# Mutating a nanobody against the Cren protein

The target is the Cren protein of the archaeon Ignisphaera aggregans, or possibly one domain of it.

Target sequence: MGLKHKKYIYVARADGYYVKIRVLKSRTDEESRYMVIGPKVREPPLNAQVIREDQLPDKIKTELYTV

Starting nanobody: EVQLVESGGGLVQAGDSLRLSCTASGRTFSNYYSAWFRQAPGKEREFVSVISWSSGSTDYADSVRGRFSISADSAKNTVYLQMNSLKPEDTAVYYCAVQDVPKFGSRLEEKIYDHWGQGTQVTVSS

Folding the sequences together gives this model.
């Protein structure tokens, strides 16, 4: 299928910051489906999708806090 | 309890301007978002504009960008929608909405707004 379906969304961290991530919907392995982009921001763009970090694999949740 | 009251609607001709107001009672919203939505007869309610109370950032639906302007006055607990160069397709009931509880999703979506006004009719004749 198409590999052009790269999607950027923001993840709300517990400390009140938001982190931009890329979603690679063509990837079958959950841990490879997400790429942490950053940097952390105080407020994401108003039209951006915001999700909870608990919807992500543990490896990615840990990585959200390295940026 | 939050109550929202819209005002400023009416009947105007194409090319005219109107200013809508939305005054909130019950509490201040300096850390949240306020938005305008509209619903034309027989259509789904659609996003018009949003403002962040904390940053002042704004966004607009493409159909109104450049013609409509959203602003906020924290001292009056009021959000405004300045509508210029009105067109017949802008005819709708305009609703103000406020996010009072943090929710996930886009700030352009209805689902993140907890409180809604009863709406004010704007009619633009050609």
């Amino acid at each position: 299928m198409g590999l052009k379906h790269k999607k950027y969304i923001y993840v709300a961290r517990a400390d009140g910051y938001y982190v931009k991530i890329r979603v690679l919907k063509s990837r079958t392995d959950e841990e490879s489906r997400y790429m942490v982009i950053g940097p952390k921001v105080r407020e994401p763009p108003l039209n951006a999708q915001v999700i909870r970090e608990d919807q992500l694999p543990d490896k990615i949740k840990t990585e959200l806090y390295t940026v | 309890e939050v109550q929202l009251v819209e005002s400023g609607g009416g009947l105007v001709q194409a090319g005219d301007s109107l200013r809508l107001s939305c005054t909130a009672s019950g509490r201040t919203f300096s850390n949240y978002y306020s938005a305008w939505f509209r619903q034309a007869p027989g259509k789904e309610r659609e996003f018009v504009s949003v403002i962040s109370w904390s940053s002042g950032s704004t966004d607009y639906a493409d159909s109104v960008r450049g013609r409509f302007s959203i602003s906020a006055d924290s001292a009056k607990n009021t959000v405004y929608l300045q509508m210029n160069s009105l067109k017949p397709e802008d005819t709708a009931v305009y609703y103000c909405a406020v996010q009072d509880v943090p929710k996930f999703g886009s700030r352009l979506e209805e689902k993140i707004y907890d409180h809604w006004g009863q709406g004010t009719q704007v009619t633009v004749s050609s």

The site comprises the target's loop from Arg42 to Gln49 and its strand residues Ala12, Tyr18, Val50, Ile51 and Arg52. Numbering is sequential along each chain, with no antibody scheme. Every structure and binding effect here is computed, not measured.

Each trial mutates the parent, the best design so far, which changes only where stated. Mutated residues always belong to the binder, and the residues they touch to the target.

## Trial 1

Problem: The starting nanobody has no reliable pose, so its CDR2 Ser55 has no known partner. Would Ser55Lys be predicted to lose grip on the target?

Solution: Yes, its modelled grip loosens. The variant also lacks a reliable pose, leaving no contacts to explain why.

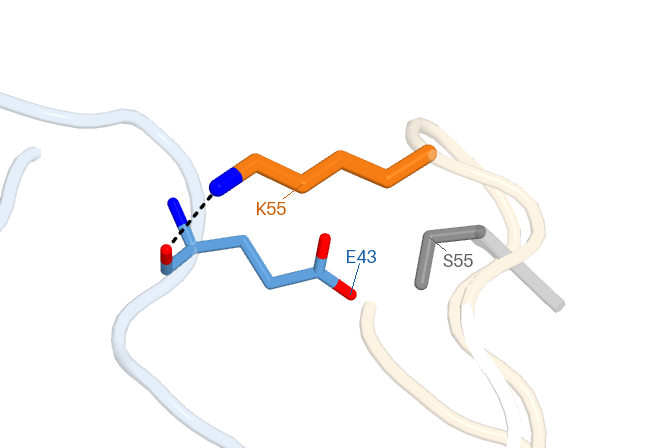
Ser55Lys near target Glu43, with the old side chain gray, the new one orange and target residues blue. These views use one predicted model apiece and draw its polar contacts as dashes; the description keeps to bonds found in a majority of the models.

## Trial 2

Problem: Estimate whether Ser54Phe in CDR2 with Phe104Arg in CDR3, both at positions without established contacts, improves, impairs or maintains binding.

Solution: It likely improves predicted binding, and this becomes the parent. A pose emerges, with Phe54 against target Arg42 and Glu43, and Arg104 against Ile51 and Gln55. Either mutation, or both, may help anchor it.

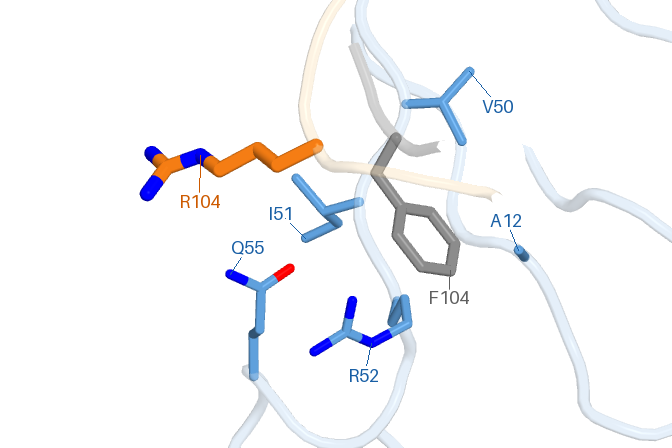
Phe104Arg with target Ala12, Val50, Ile51, Arg52 and Gln55.

## Trial 3

Problem: Binder Tyr33 in CDR1 hydrogen-bonds to target Glu43 and rests on Leu46. Binder Val50 in CDR2 also touches Leu46, and CDR3 Ser106 meets Asn47 and Gln49. Is the Tyr33His, Val50Leu, Ser106Gln variant a weaker or stronger partner?

Solution: Much weaker, it appears from the prediction, with no dependable pose. The shorter histidine may miss Glu43, though either larger replacement could also crowd the interface.

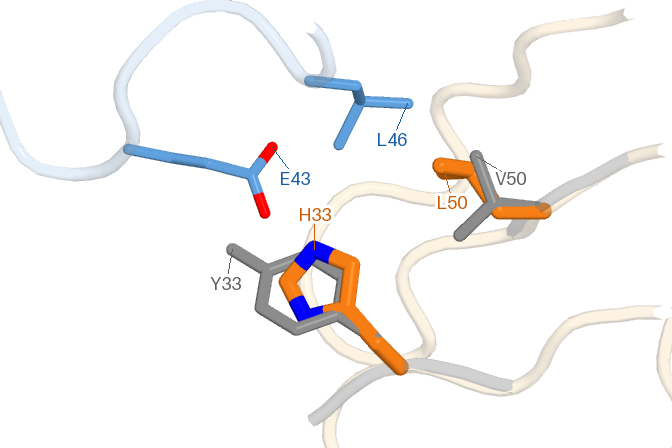
Tyr33His and Val50Leu overlaid on the parent's pose, with target Glu43 and Leu46.

## Trial 4

Problem: Binder Val50 and Asp59 in CDR2 touch target Leu46, while Ser106 touches Asn47 and Gln49. Is the Val50Gly, Asp59Thr, Ser106Thr variant a stronger binder?

Solution: No, it is predicted to be far weaker, without a settled pose. Glycine may leave a gap beside Leu46, but no mutation is isolated.

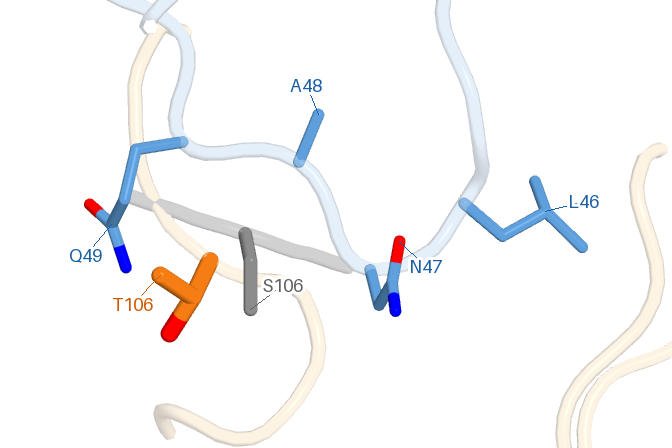
Ser106Thr overlaid on the parent's pose, with target Leu46 through Gln49.

## Trial 5

Problem: CDR3 Arg107 lies against target Leu46 and hydrogen-bonds to the backbone of Pro45 and Leu46. Would Arg107Met lose grip?

Solution: Yes, its predicted grip loosens and the pose becomes uncertain. Methionine is similarly long but probably cannot replace arginine's hydrogen bonds to backbone carbonyls.

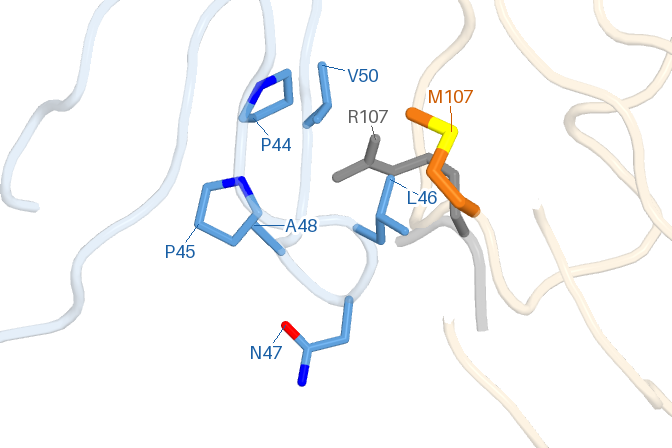
Arg107Met with target Pro44 through Ala48 and Val50.

## Trial 6

Problem: CDR3 Val101 has no lasting contact, while Arg107 holds the target loop's backbone. Estimate how Val101Arg with Arg107Met affects binding.

Solution: It likely impairs predicted binding, again without a clear pose. An arginine at 101 apparently cannot stand in for the one at 107.

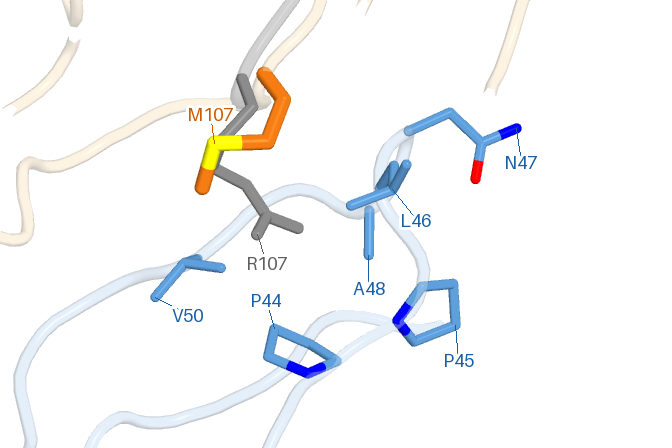
Arg107Met with target Pro44 through Ala48 and Val50.

## Trial 7

Problem: CDR2 Ser52 hydrogen-bonds to target Glu43, Phe54 covers Arg42 and Glu43, and CDR3 Gly105 bonds backbone to backbone with target Val50. Is the Ser52Ala, Phe54Tyr, Gly105Tyr variant a weaker or stronger partner?

Solution: Much weaker in the model, with no trustworthy pose. Losing the serine hydroxyl and adding bulk at 105 are both plausible causes.

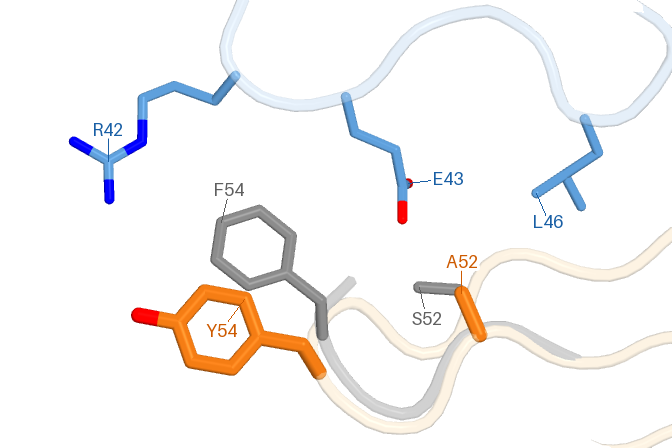
Phe54Tyr and Ser52Ala overlaid on the parent's pose, with target Arg42, Glu43 and Leu46.

## Trial 8

Problem: In CDR3, Pro102 grazes target Arg52, Lys103 grazes Val50, and Glu109 hydrogen-bonds to Gln49. Is the Pro102Ile, Lys103Asn, Glu109Asp variant a stronger binder?

Solution: Yes, it is predicted to be stronger and becomes the parent. Ile102 packs against target Val50 and hydrogen-bonds through its backbone to Tyr18, while Asn103 meets Arg52. Binder Arg107 gains a bond to the backbone of target Pro44, though binder residues 104, 106 and 109 give up contacts. CDR3 seems to reseat itself, perhaps helped by losing proline's rigid ring.

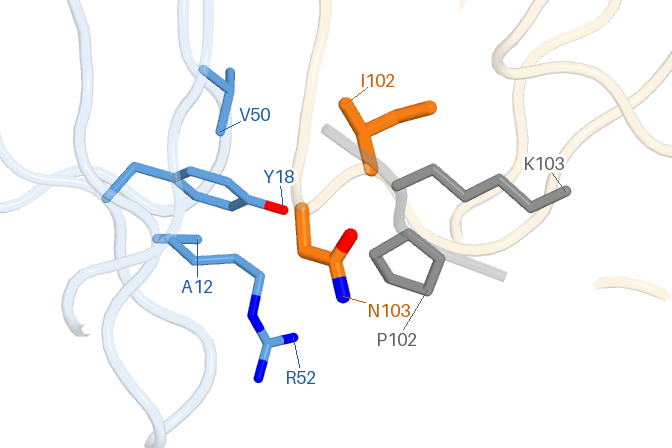
Lys103Asn and Pro102Ile, the earlier binder overlaid on the variant's pose, with target Ala12, Tyr18, Val50 and Arg52.

## Trial 9

Problem: Binder Ser55 hydrogen-bonds to target Glu43, and Arg107 to the backbone from Pro44 to Leu46. Would Ser55His with Arg107Asn lose grip?

Solution: Yes, its computed grip loosens sharply, and no firm pose remains. Asparagine may be too short to span the loop, and histidine too bulky beside Glu43.

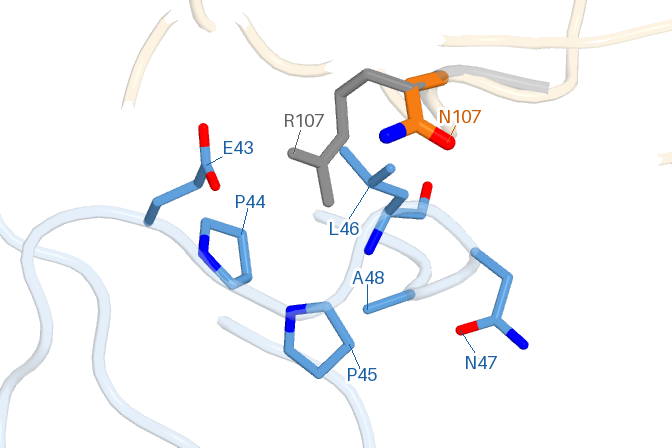
Arg107Asn overlaid on the parent's pose, with target Glu43 through Ala48.

## Trial 10

Problem: Binder Asp59 sits against target Leu46. Estimate whether Asp59Leu improves, impairs or maintains binding.

Solution: It likely improves predicted binding and is carried forward. Leu59 touches both Leu46 and Asn47, and a hydrocarbon side chain probably suits the exposed leucine better than a carboxylate. The gain comes although binder Val50 loses touch with Leu46 and Arg107 stops hydrogen-bonding to it.

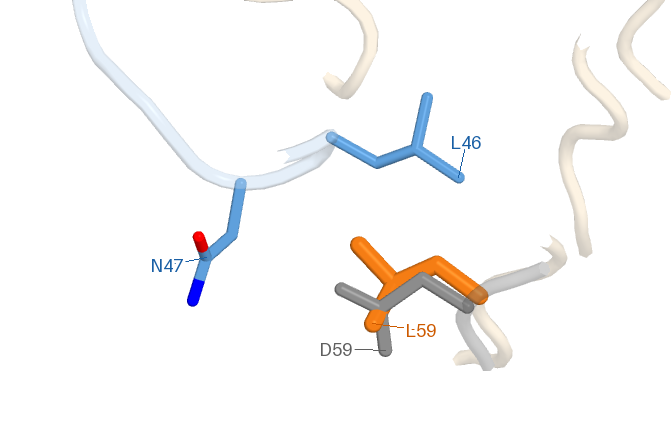
Asp59Leu with target Leu46 and Asn47.

## Trial 11

Problem: Binder Ser55 donates a hydrogen bond to target Glu43. Is Ser55Tyr a weaker or stronger partner?

Solution: Far weaker, the model suggests. Tyr55 lies on Arg42 and Glu43 without that bond, and binder Phe54 loses both contacts. Binder Ser57 leaves Leu46 to bond with Glu43. The ring seems to displace its neighbour where a small hydroxyl fits.

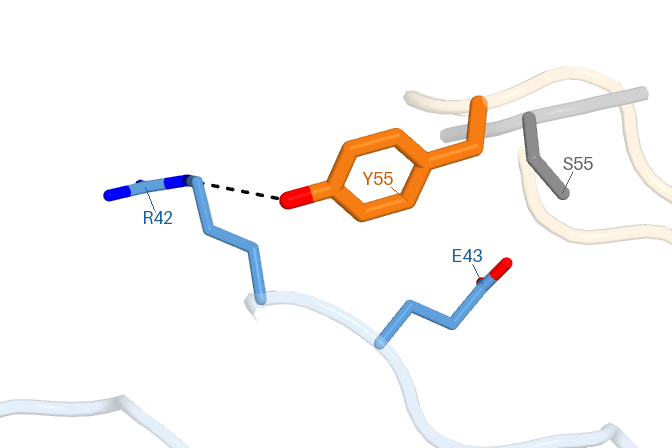
Ser55Tyr with target Arg42 and Glu43.

## Trial 12

Problem: Binder Arg104 now sits close to target Arg52, a like charge. Is the reversion Arg104Phe a stronger binder?

Solution: No, it is predicted to be weaker. Phe104 packs against target Val50, Ile51 and Arg52, but binder Ile102 loses Tyr18 and Val50, and Asn103 loses a backbone bond to Arg52. The ring's packing apparently costs its neighbours more than it adds.

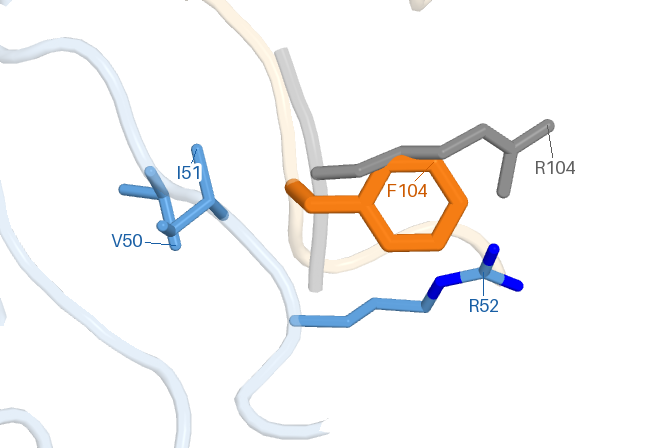
Arg104Phe with target Val50, Ile51 and Arg52.

## Trial 13

Problem: Binder Val101 makes no regular contact, and Gly105 pairs with the backbone of target Val50. Would Val101Arg with Gly105Ala lose grip?

Solution: Yes, its modelled grip loosens greatly, leaving no reliable pose. Even a methyl may be unwelcome at 105, but Arg101 could share the blame.

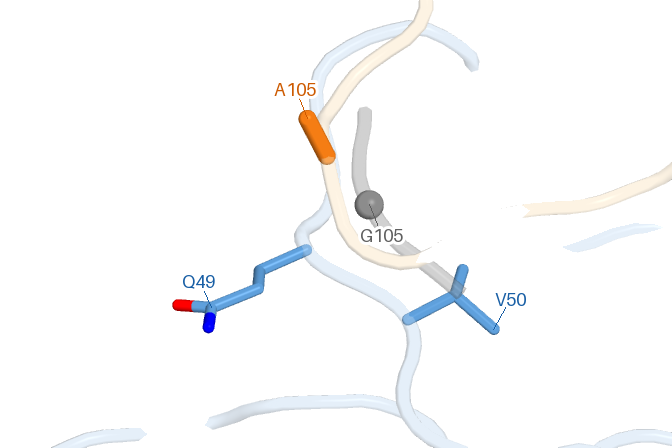
Gly105Ala with target Gln49 and Val50.

## Trial 14

Problem: Binder Gly105 hydrogen-bonds to the main chain of target Val50. Estimate the effect of Gly105Lys alone.

Solution: It likely impairs predicted binding severely, and the pose is unresolved. Glycine's small size or backbone flexibility probably lets CDR3 lie close to the strand.

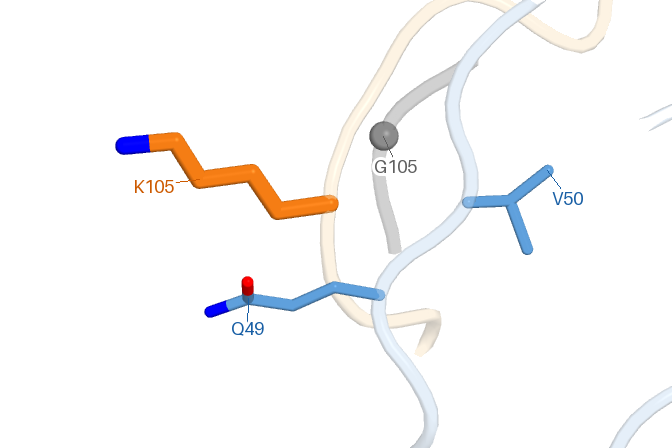
Gly105Lys with target Gln49 and Val50.

## Trial 15

Problem: Binder Ile102 packs against target Val50 and bonds through its backbone to Tyr18. Is Ile102Thr a weaker or stronger partner?

Solution: Much weaker, by prediction. Thr102 holds no persistent contact, and binder Arg107 lets go of target Pro44 and Pro45. Threonine keeps the branched shape but is smaller and polar, so hydrophobic bulk probably secures this stretch.

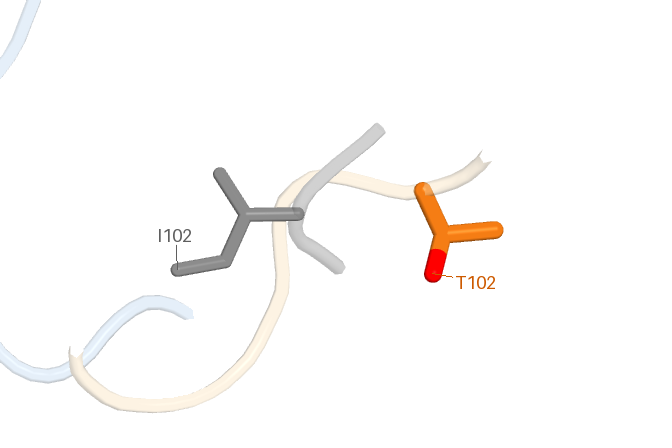
Ile102Thr, the parent overlaid on the variant's pose, with no target residue close enough to draw.

## Trial 16

Problem: Binder Asn103 rests on target Arg52, and their backbones hydrogen-bond. Is the reversion Asn103Lys a stronger binder?

Solution: No, it is expected to be far weaker. Lys103 only brushes target Val50, binder Ile102 loses its contacts, and Arg107 loses its bond to Pro44. A long positive side chain may sit poorly beside Arg52, suggesting that Asn103 contributed in trial 8.

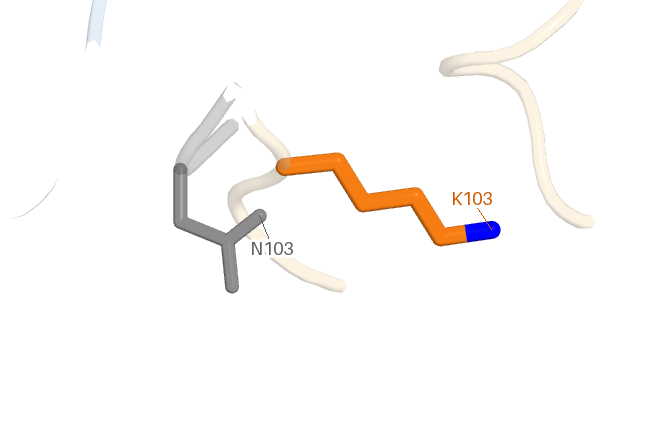
Asn103Lys, the parent overlaid on the variant's pose, with no target residue close enough to draw.

## Trial 17

Problem: CDR3 Gln99 has no steady contact with the target. Would Gln99Leu lose grip?

Solution: No, its predicted grip tightens, making it the parent. Leu99 also stays off the target, but binder Ile102 now reaches Pro44 and Arg104 packs against Arg52. The benefit may be indirect, through the shape of CDR3.

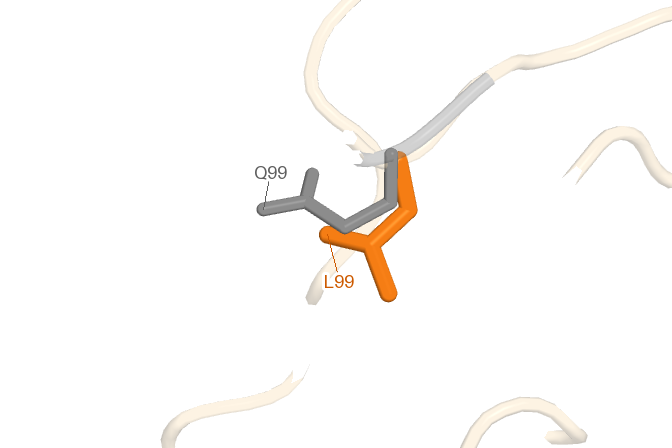
Gln99Leu, with no target residue close enough to draw.

## Trial 18

Problem: CDR2 Ser57 touches target Leu46, and Gly105 pairs with target Val50. Estimate how Ser57Ile with Gly105Asp affects binding.

Solution: It likely impairs predicted binding heavily. Both positions keep those contacts. Binder Val50 and Leu108 gain contact with Leu46 and Asn47, respectively, while Arg104 leaves Arg52. These shifts hardly explain so large a drop, though strain from replacing glycine might.

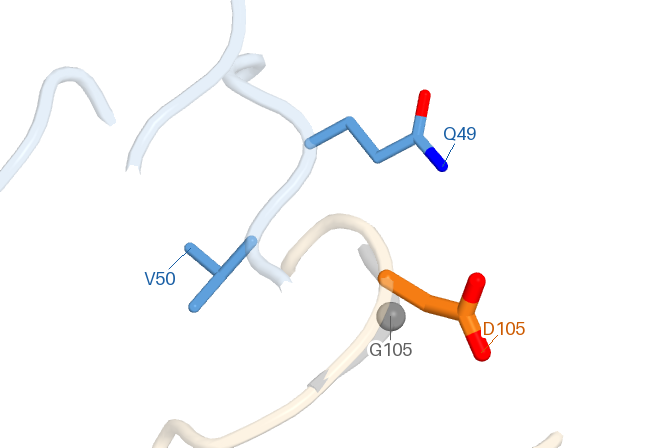
Gly105Asp with target Gln49 and Val50.

## Trial 19

Problem: Binder Val101 skims target Tyr18, Gly105 pairs with Val50, and Ser106 skims Ala48 and Gln49. Is the Val101Arg, Gly105Ala, Ser106Thr variant a stronger binder?

Solution: No, it is predicted to be far weaker. Yet Arg101 hydrogen-bonds to target Tyr18 and the Arg13 backbone, Ala105 keeps its pairing, Thr106 packs against Gln49, and Arg107 regains a bond to Leu46. The contacts do not account for the loss, but every variant lacking Gly105 fares badly.

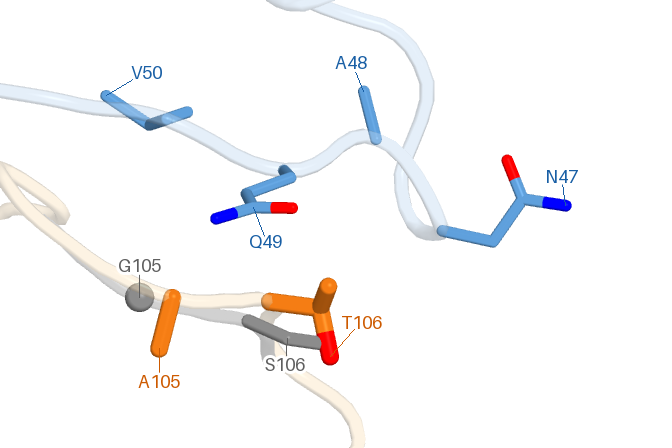
Gly105Ala and Ser106Thr with target Asn47 through Val50.

## What the target wants

The best design, from trial 17, carries Ser54Phe, Asp59Leu, Gln99Leu, Pro102Ile, Lys103Asn, Phe104Arg and Glu109Asp. It has a confident modelled interface and is predicted to bind far better than the start.

Final sequence: EVQLVESGGGLVQAGDSLRLSCTASGRTFSNYYSAWFRQAPGKEREFVSVISWFSGSTLYADSVRGRFSISADSAKNTVYLQMNSLKPEDTAVYYCAVLDVINRGSRLDEKIYDHWGQGTQVTVSS

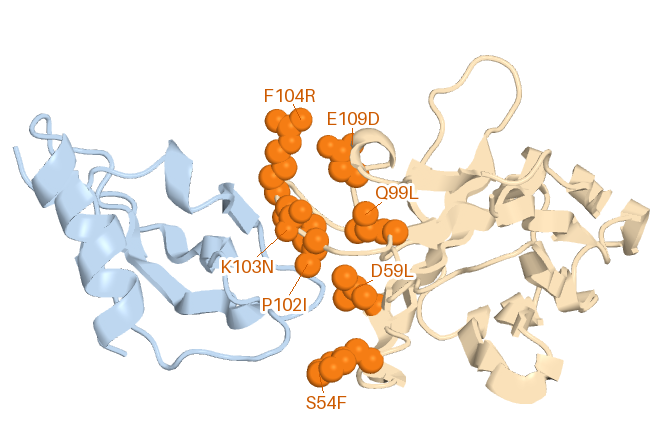
The final complex, with the target pale blue, the binder pale orange and mutated side chains as orange spheres.

On the target's loop, the predictions favor hydroxyls around Glu43, supplied by binder Tyr33, Ser52 and Ser55, with Phe54 covering Arg42 and Glu43. Target Leu46, also flanked by binder Tyr33 and Ser57, prefers leucine to aspartate at binder position 59. Binder Arg107 supplies a long hydrogen-bond donor for the backbone of Pro44 and Pro45.

Along the strands, they favor hydrophobic Ile102 against target Tyr18, Pro44 and Val50, neutral Asn103, Arg104 beside target Arg52, and Gly105 pairing with the Val50 backbone. Leu99 appears to help indirectly.

They argue against large side chains at binder position 55, threonine at 102, lysine at 103, phenylalanine at 104, and replacing Gly105 or Arg107. Added contacts alone are a poor guide, especially when they unseat neighbouring residues.